Designing a minibinder against centromere protein M

An arginine projects from a strand of centromere protein M from Aspidochirotida, offering both a positive charge and a long flank to lean against. That strand lies at the heart of the site for a 65-residue minibinder.

The target sequence, possibly a single domain: MNAKVLHPFSKVPQPQKATILVIGVEGTQKKQFAESLLRINVPYLLQIRTASYLPLPEDKENTRPNIDFVAFLLDMNNSRSLTSVHDSLKHLDASYFLGRVCFIVSQANHDTIHCTDLTDVTRLCDSVDSPMLSINFEVEEDCTIVARQVLQMLEIAAGMKPGVLPLLVQATGQSYQYVSGEDVDT

The starting binder: SKELEKKFEKAKEEMKEIAKKNDLSIIKQVTLYDENNPSSVRLIFEFSKDPDSKKGYSVSIEIKE

The predicted pose of the binder on its target:
């Protein structure tokens, strides 16, 4: 009981880490979105991995970190992006749809003709109970705003919030504590 | 790859050592890795004397197999 305090709130100061997978086919702006993420300072190790689609290449040497959150990029002027996302979702464990996925849609605010119907994207997002975020890659401030929103979802999915260690609460039915964030601050 | 991972971990430890020796805080640690082109990883660190700073001295390291 006592020792089970639970360990998540060990006195050893170790940096936390969180891993986000950004998925987008050629022609989407996944590199630009990754750049938007890396420009934001966070108090943990942020691991950004990019891929065109799922499934990922085989991890033969077991070196891939656990993926905490997945962001799919969709371009309303690239119908292959929606098709690819549909195919990729078949390779995602259902547990990801409990707050570990979002869809980032570009070109949605354009009043011109789209190759992809926004209703189809909305239906996809609703079918997996996951949020849709609209991004305008031509506006740097919008990229930053969306990237911050995605990082907030990542932090929740990874079990971290600034100054909070949720593993302490989960692991113990007993609780009790320690010192409360005592010596460690973000 | 195991070789890339070893180099990555070594680089992380070296950056922590540099921060400690120079009385700096690490205010950014980011990695960027392409699952479809797995021969390299990019590491970005920023250091500052003020741990609450939004700016620091940036080091970008590309590690290749």
């Amino acid at each position: 009981m006592n020792a089970k305090v639970l360990h998540p709130f060990s006195k050893v100061p170790q940096p936390q880490k969180a891993t986000i997978l950004v998925i987008g086919v050629e022609g989407t702006q996944k590199k630009q979105f990754a750049e938007s993420l890396l420009r934001i300072n966070v108090p943990y190790l942020l691991q950004i991995r990019t891929a065109s689609y799922l499934p990922l290449p085989e991890d033969k040497e077991n070196t891939r970190p656990n993926i905490d959150f997945v962001a799919f990029l969709l371009d309303m002027n690239n119908s292959r992006s929606l098709t690819s996302v549909h195919d990729s979702l078949k390779h995602l464990d259902a547990s990801y749809f409990l707050g570990r996925v979002c869809f980032i849609v570009s070109q949605a605010n354009h009043d011109t003709i789209h190759c992809t119907d926004l209703t189809d994207v909305t239906r996809l997002c609703d079918s997996v109970d996951s949020p849709m975020l609209s991004i305008n890659f031509e506006v740097e401030e919008d990229c930053t705003i969306v990237a911050r929103q995605v990082l907030q979802m990542l932090e929740i999915a990874a079990g971290m919030k600034p100054g909070v260690l949720p593993l302490l609460v989960q692991a113990t039915g007993q609780s009790y504590q320690y010192v409360s964030g005592e010596d460690v601050d973000t | 790859s195991k070789e890339l991972e070893k180099k990555f971990e070594k680089a992380k430890e070296e950056m922590k050592e540099i921060a400690k020796k120079n009385d700096l805080s690490i205010i950014k640690q980011v990695t960027l890795y392409d699952e479809n082109n797995p021969s390299s990883v990019r590491l970005i660190f920023e250091f500052s004397k003020d741990p609450d700073s939004k700016k620091g001295y940036s080091v970008s390291i590309e590690i290749k197999e």

Every structure and every change in binding here is computed, not measured.

The binder's first strand pairs with target Leu46, Ile48 and Thr50 through backbone hydrogen bonds. Just beyond it, binder Glu35 forms salt bridges with that arginine, Arg49, and with target Arg64. Mutations are always in the binder, and each variant is compared with the incumbent, the best design so far.

Is predicted binding lower or higher after Phe8Val + Thr31Leu?

Result: Higher, and this variant becomes the incumbent. Leu31 keeps threonine's backbone bonds and adds side-chain contact with target Leu45 and Gln47. The larger nonpolar group plausibly covers the strand better, though Val8, which like the old phenylalanine has no steady target contact, may contribute.

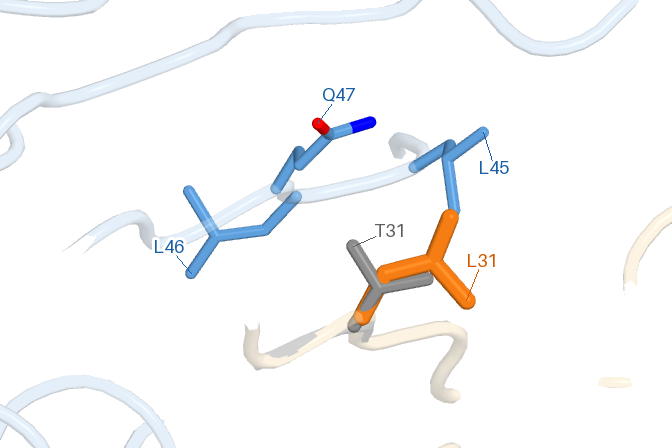
Thr31Leu by target Leu45, Leu46 and Gln47, with the old side chain gray, the new orange and the target blue. Here and below, any dashes link polar atoms that lie close in one sampled model; the text follows the consensus of the predictions, so the two can differ.

Could Leu24His + Lys28Phe boost binding?

Result: No, predicted binding drops sharply, and no reliable pose emerges. Binder Lys28 had hydrogen-bonded to target Asn41 and the backbone of Leu38, which a phenylalanine ring cannot do. That is a likely cause, although the loop mutation at 24 is not tested separately.

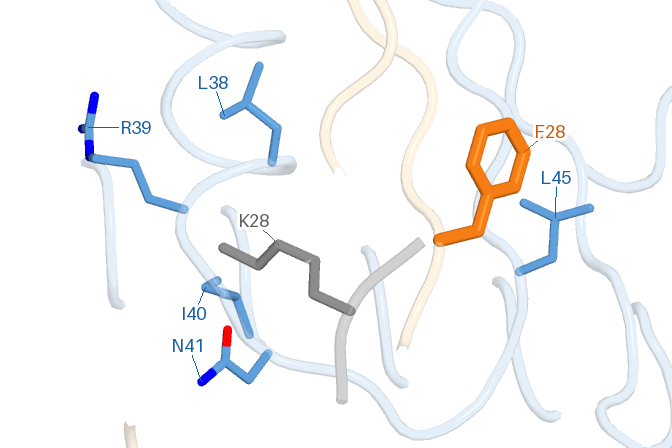
Lys28Phe overlaid on the earlier pose, near target Leu38 and Asn41.

How does predicted affinity change with Gln29Leu + Arg42Ile?

Result: It falls. Leu29 gains contact with target Leu45, but Ile42 gives up the salt bridge to the target's own Glu35, and the pose shifts. The lost charge pair may outweigh the added nonpolar contact.

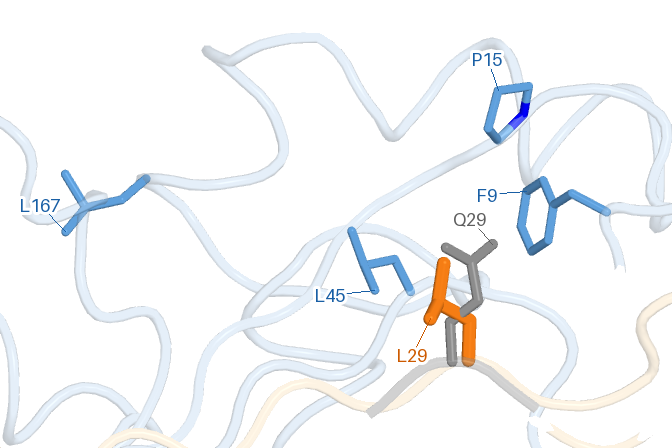
Gln29Leu among target Phe9, Pro15, Leu45 and Leu167.

Is binding gained or reduced with Ala19Arg + Lys21Tyr?

Result: Greatly reduced, in the prediction. Neither position in the binder's helix holds steady contact with the target before or after, so the contacts leave this loss unexplained.

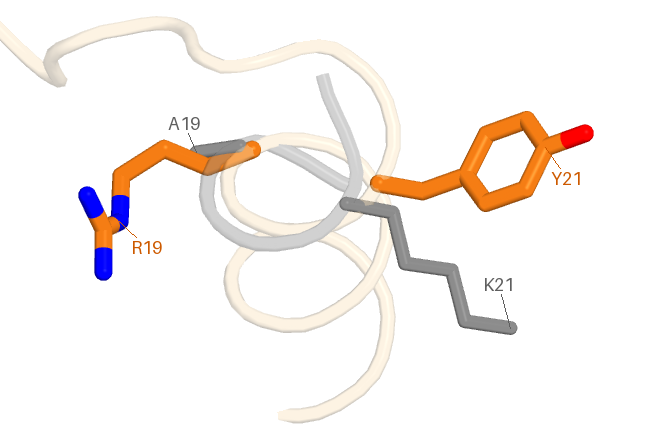
Ala19Arg and Lys21Tyr, with no target residue close enough to draw.

Up, down or flat: predicted binding after Lys2Arg + Tyr33Thr?

Result: Down. Arg2 still hydrogen-bonds to target Glu61. Thr33 keeps the strand pairing and touches target Arg49, but loses tyrosine's contact with Gln47, and the pose moves. A small side chain may cover too little of this surface.

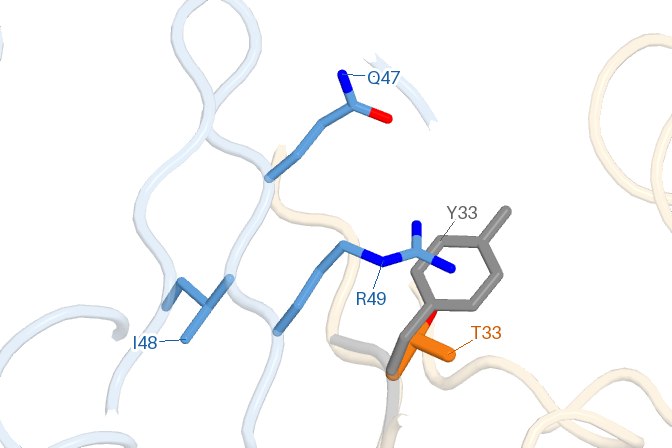
Tyr33Thr facing target Gln47, Ile48 and Arg49.

Is Leu32Ile + Asn36Glu predicted to be a stronger binder than the incumbent, or a weaker one?

Result: Stronger, and it is the new incumbent. Ile32 reaches target Leu38 as well as Ile48. Glu36 preserves asparagine's hydrogen bonds to target Ser52 while also resting against Ala51 and Ser52. The pose adjusts, bringing binder Ile44 against target Leu38. Either mutation could be responsible.

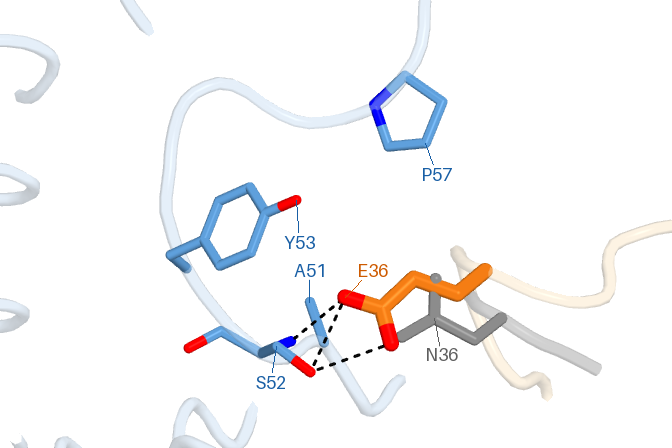
Asn36Glu beside target Ala51, Ser52, Tyr53 and Pro57.

Is predicted binding lower or higher after Lys2Leu + Tyr33Glu?

Result: Lower. Leu2 retains the backbone bond to target Glu61 and also touches Thr63. Glu33 gains a salt bridge to target Arg49, but both it and binder Leu31 lose contact with Gln47. An exposed charge pair may be poor compensation for a broad ring.

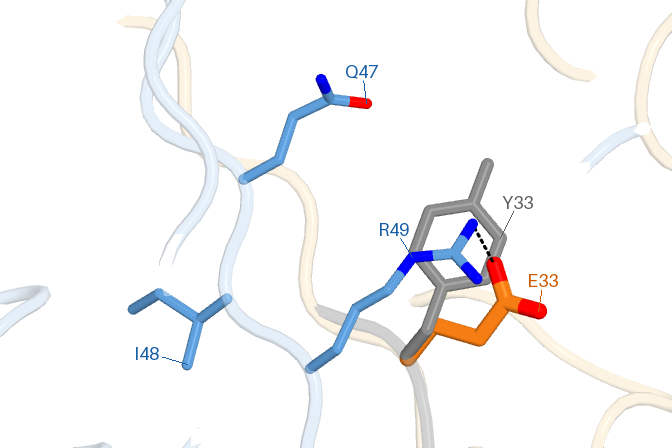
Tyr33Glu alongside target Gln47, Ile48 and Arg49.

Could Asp34Ala + Pro51Tyr strengthen binding?

Result: No, it likely weakens it. Both original residues only graze the target, and neither replacement finds a firm contact. Binder Glu36 loses a hydrogen bond to target Ser52, so the effect may be indirect.

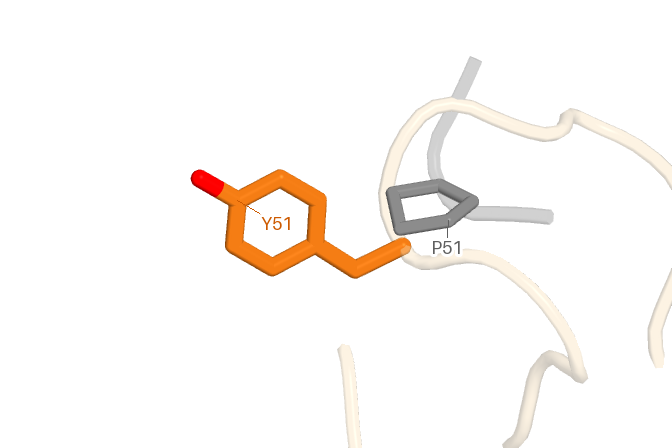
Pro51Tyr, with no target residue near enough to show.

What happens to predicted affinity with Glu5Gln + Ser40Glu?

Result: It falls. Gln5 touches target Thr63 as glutamate did, and position 40 stays uninvolved. Elsewhere, the binder's contacts with target Leu45, Gln47 and Arg64 thin out, for no evident reason.

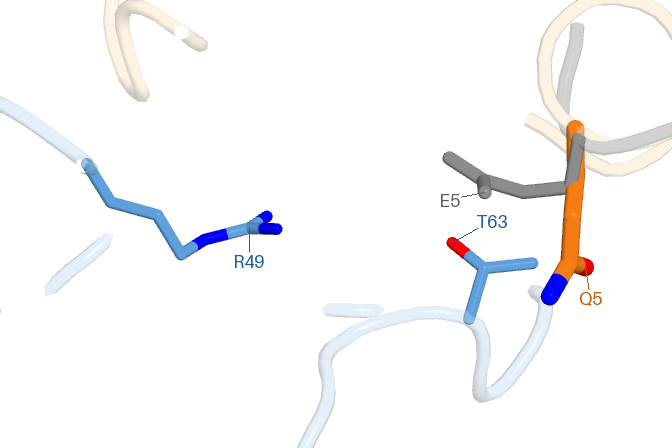
Glu5Gln near target Arg49 and Thr63.

Is predicted binding gained or reduced with Tyr33Glu + Lys54Gly?

Result: Reduced. Gly54 loses only a glancing contact with target Asp183. Glu33 again trades target Gln47 for a salt bridge with Arg49. The same outcome with a different partner mutation points toward the loss of tyrosine.

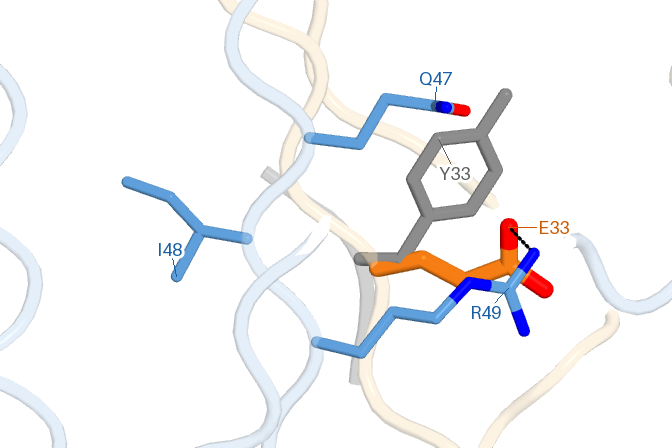
Tyr33Glu opposite target Gln47, Ile48 and Arg49.

Up, down or flat: predicted binding after Lys2Leu + Lys12Phe?

Result: Flat, so the incumbent stays. Leu2 adds target Thr63, while Phe12 lies against target Leu45 as lysine did. The pose shifts, gaining one set of contacts and shedding another. Neither lysine's charge seems essential.

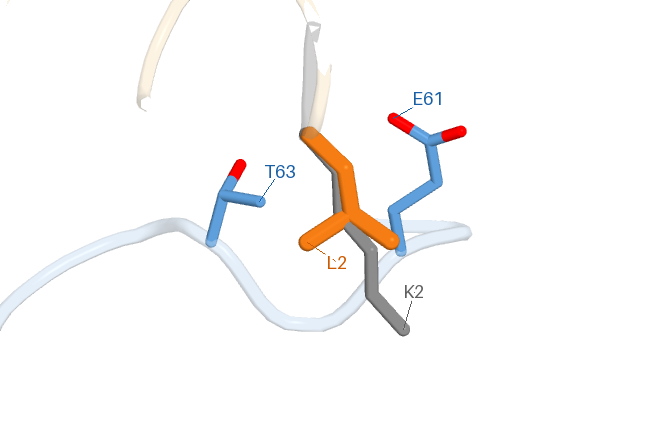
Lys2Leu next to target Glu61 and Thr63.

Does Val30Tyr + Glu35Leu make a stronger predicted binder, or a weaker one?

Result: A far weaker one, with no dependable pose. Leucine cannot reproduce binder Glu35's salt bridges to target Arg49 and Arg64, and tyrosine may be too bulky where Val30 met target Ile48. Either could be enough.

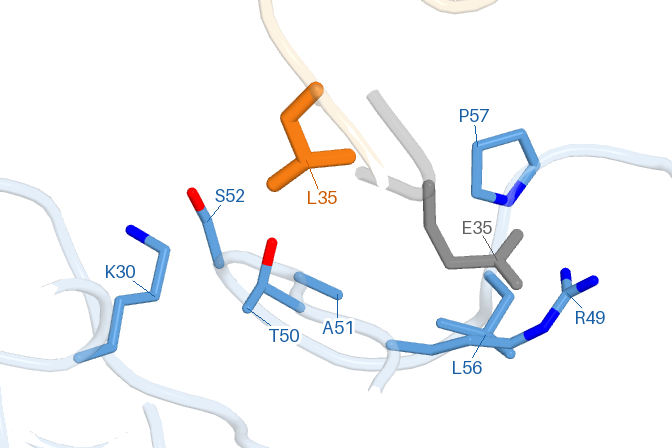
Glu35Leu overlaid on the earlier pose, near target Arg49, Thr50, Ala51 and Leu56.

Is predicted binding lower or higher after Lys12Phe + Lys16Arg?

Result: Neither; it is essentially the same. Phe12 again takes over lysine's contact with target Leu45, while binder Leu31 loses its own, perhaps an even exchange. Position 16 has no steady contact either way.

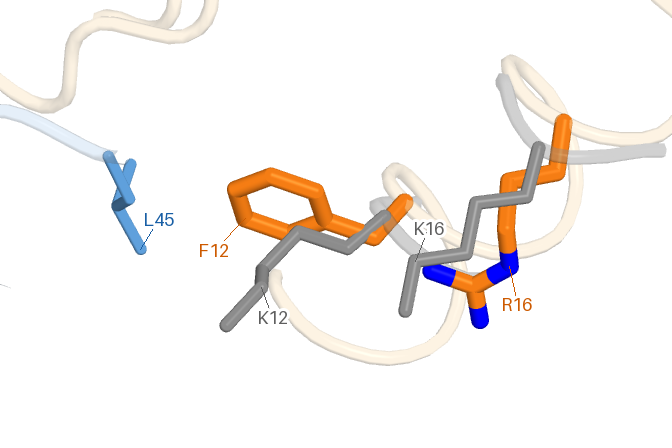
Lys12Phe and Lys16Arg, with target Leu45.

Could Lys2Leu + Ser39Asn boost binding?

Result: No, binding likely stays level. Leu2 again reaches target Thr63, and position 39 remains out of steady contact. The bond from position 2 to target Glu61 uses the binder's backbone, which may explain the tolerance for leucine.

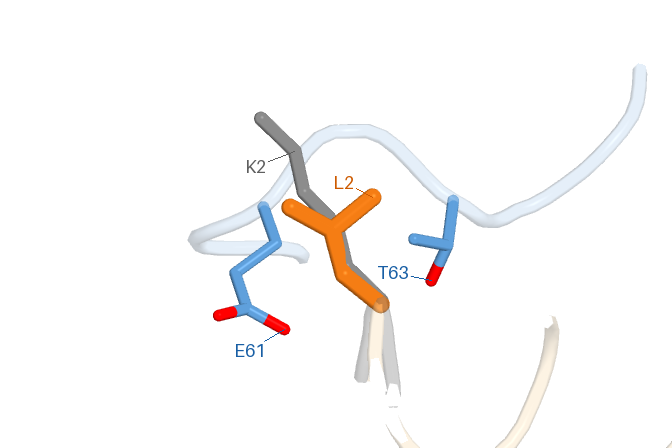
Lys2Leu close to target Glu61 and Thr63.

How does predicted affinity respond to Lys28Tyr + Tyr33Asn?

Result: It falls steeply, and the binder has no trustworthy placement. Gone are the lysine that bonded to target Leu38 and Asn41 and the ring that covered Gln47 and Arg49. This echoes the earlier aromatic substitution at 28, though both mutations may contribute.

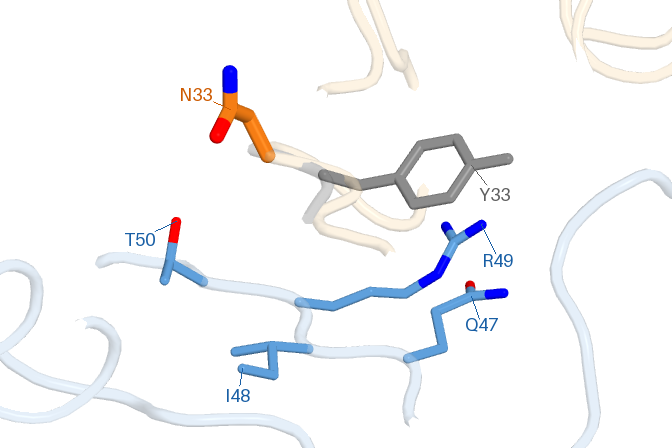
Tyr33Asn overlaid on the earlier pose, by target Gln47, Arg49 and Thr50.

Is binding gained or reduced with Ile32Val + Ile44Val?

Result: Neither; the prediction is about unchanged. Val32 keeps target Ile48 but no longer reaches Leu38, which Val44 still touches. This hydrophobic patch apparently accepts slightly smaller side chains.

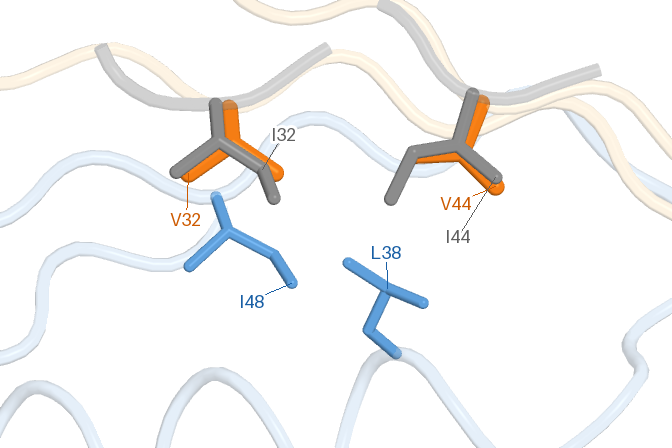
Ile32Val and Ile44Val against target Leu38 and Ile48.

Up, down or flat: predicted binding after Leu31Ile + Gly56Asp?

Result: Flat. Ile31 keeps leucine's backbone bonds and its contacts with target Leu45 and Gln47, suggesting that nonpolar bulk matters more than branching. Asp56, like glycine, makes no lasting contact.

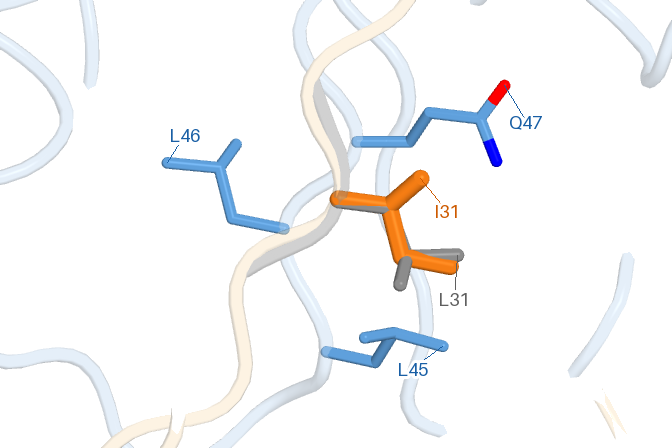
Leu31Ile by target Leu45, Leu46 and Gln47.

Is Lys2Leu + Glu36Asp predicted to bind more strongly than the incumbent, or more weakly?

Result: Neither; it is about equivalent. Leu2 behaves as before, and Asp36 retains glutamate's contacts with target Ala51 and Ser52, hydrogen bonds included. The shorter acid seems sufficient, although binder Glu35 fits less closely against target Thr50 and Arg64.

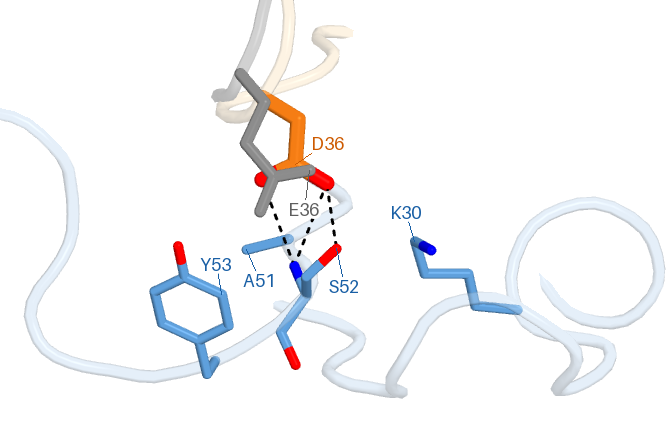
Glu36Asp near target Lys30, Ala51, Ser52 and Tyr53.

The best design overall carries Phe8Val + Thr31Leu + Leu32Ile + Asn36Glu. It is predicted to bind better than the start, with a confidently modelled interface.

Its sequence: SKELEKKVEKAKEEMKEIAKKNDLSIIKQVLIYDEENPSSVRLIFEFSKDPDSKKGYSVSIEIKE

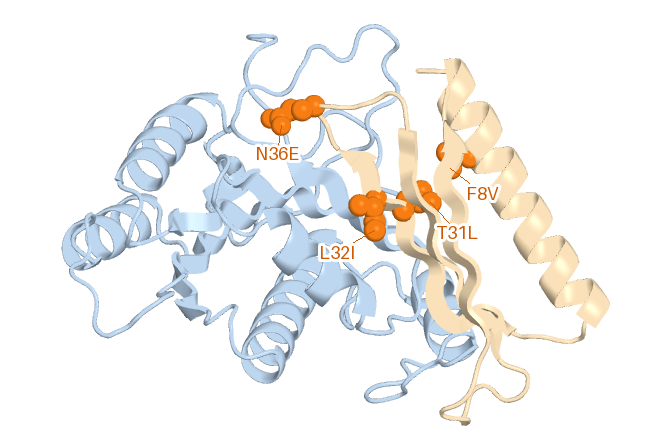
The final complex, with the target pale blue, the binder pale orange and the mutated side chains as orange spheres.

So what does this target want? The predictions favor a binder strand paired with target Leu46, Ile48 and Thr50. Along it, they favor leucine or isoleucine at binder position 31 over target Leu45 and Gln47, and tyrosine at 33 across Gln47 and Arg49. Compact aliphatic residues at binder positions 30, 32 and 44 suit the patch formed by target Leu38 and Ile48.

Around that core, the favored designs keep polar anchors: binder Lys28 for target Asn41 and the Leu38 backbone, binder Glu35 for target Arg49 and Arg64, binder Arg42 for target Glu35, and either acid at binder position 36 for target Ser52. Binder positions 2 and 12 appear more forgiving.

The predictions argue against aromatic rings at binder positions 28 and 30, nonpolar replacements at 35 and 42, and smaller side chains at 33, even one that adds a salt bridge. They also caution against assuming that residues away from the interface are free to change. Because the mutations come in pairs, each preference for a single position remains an inference.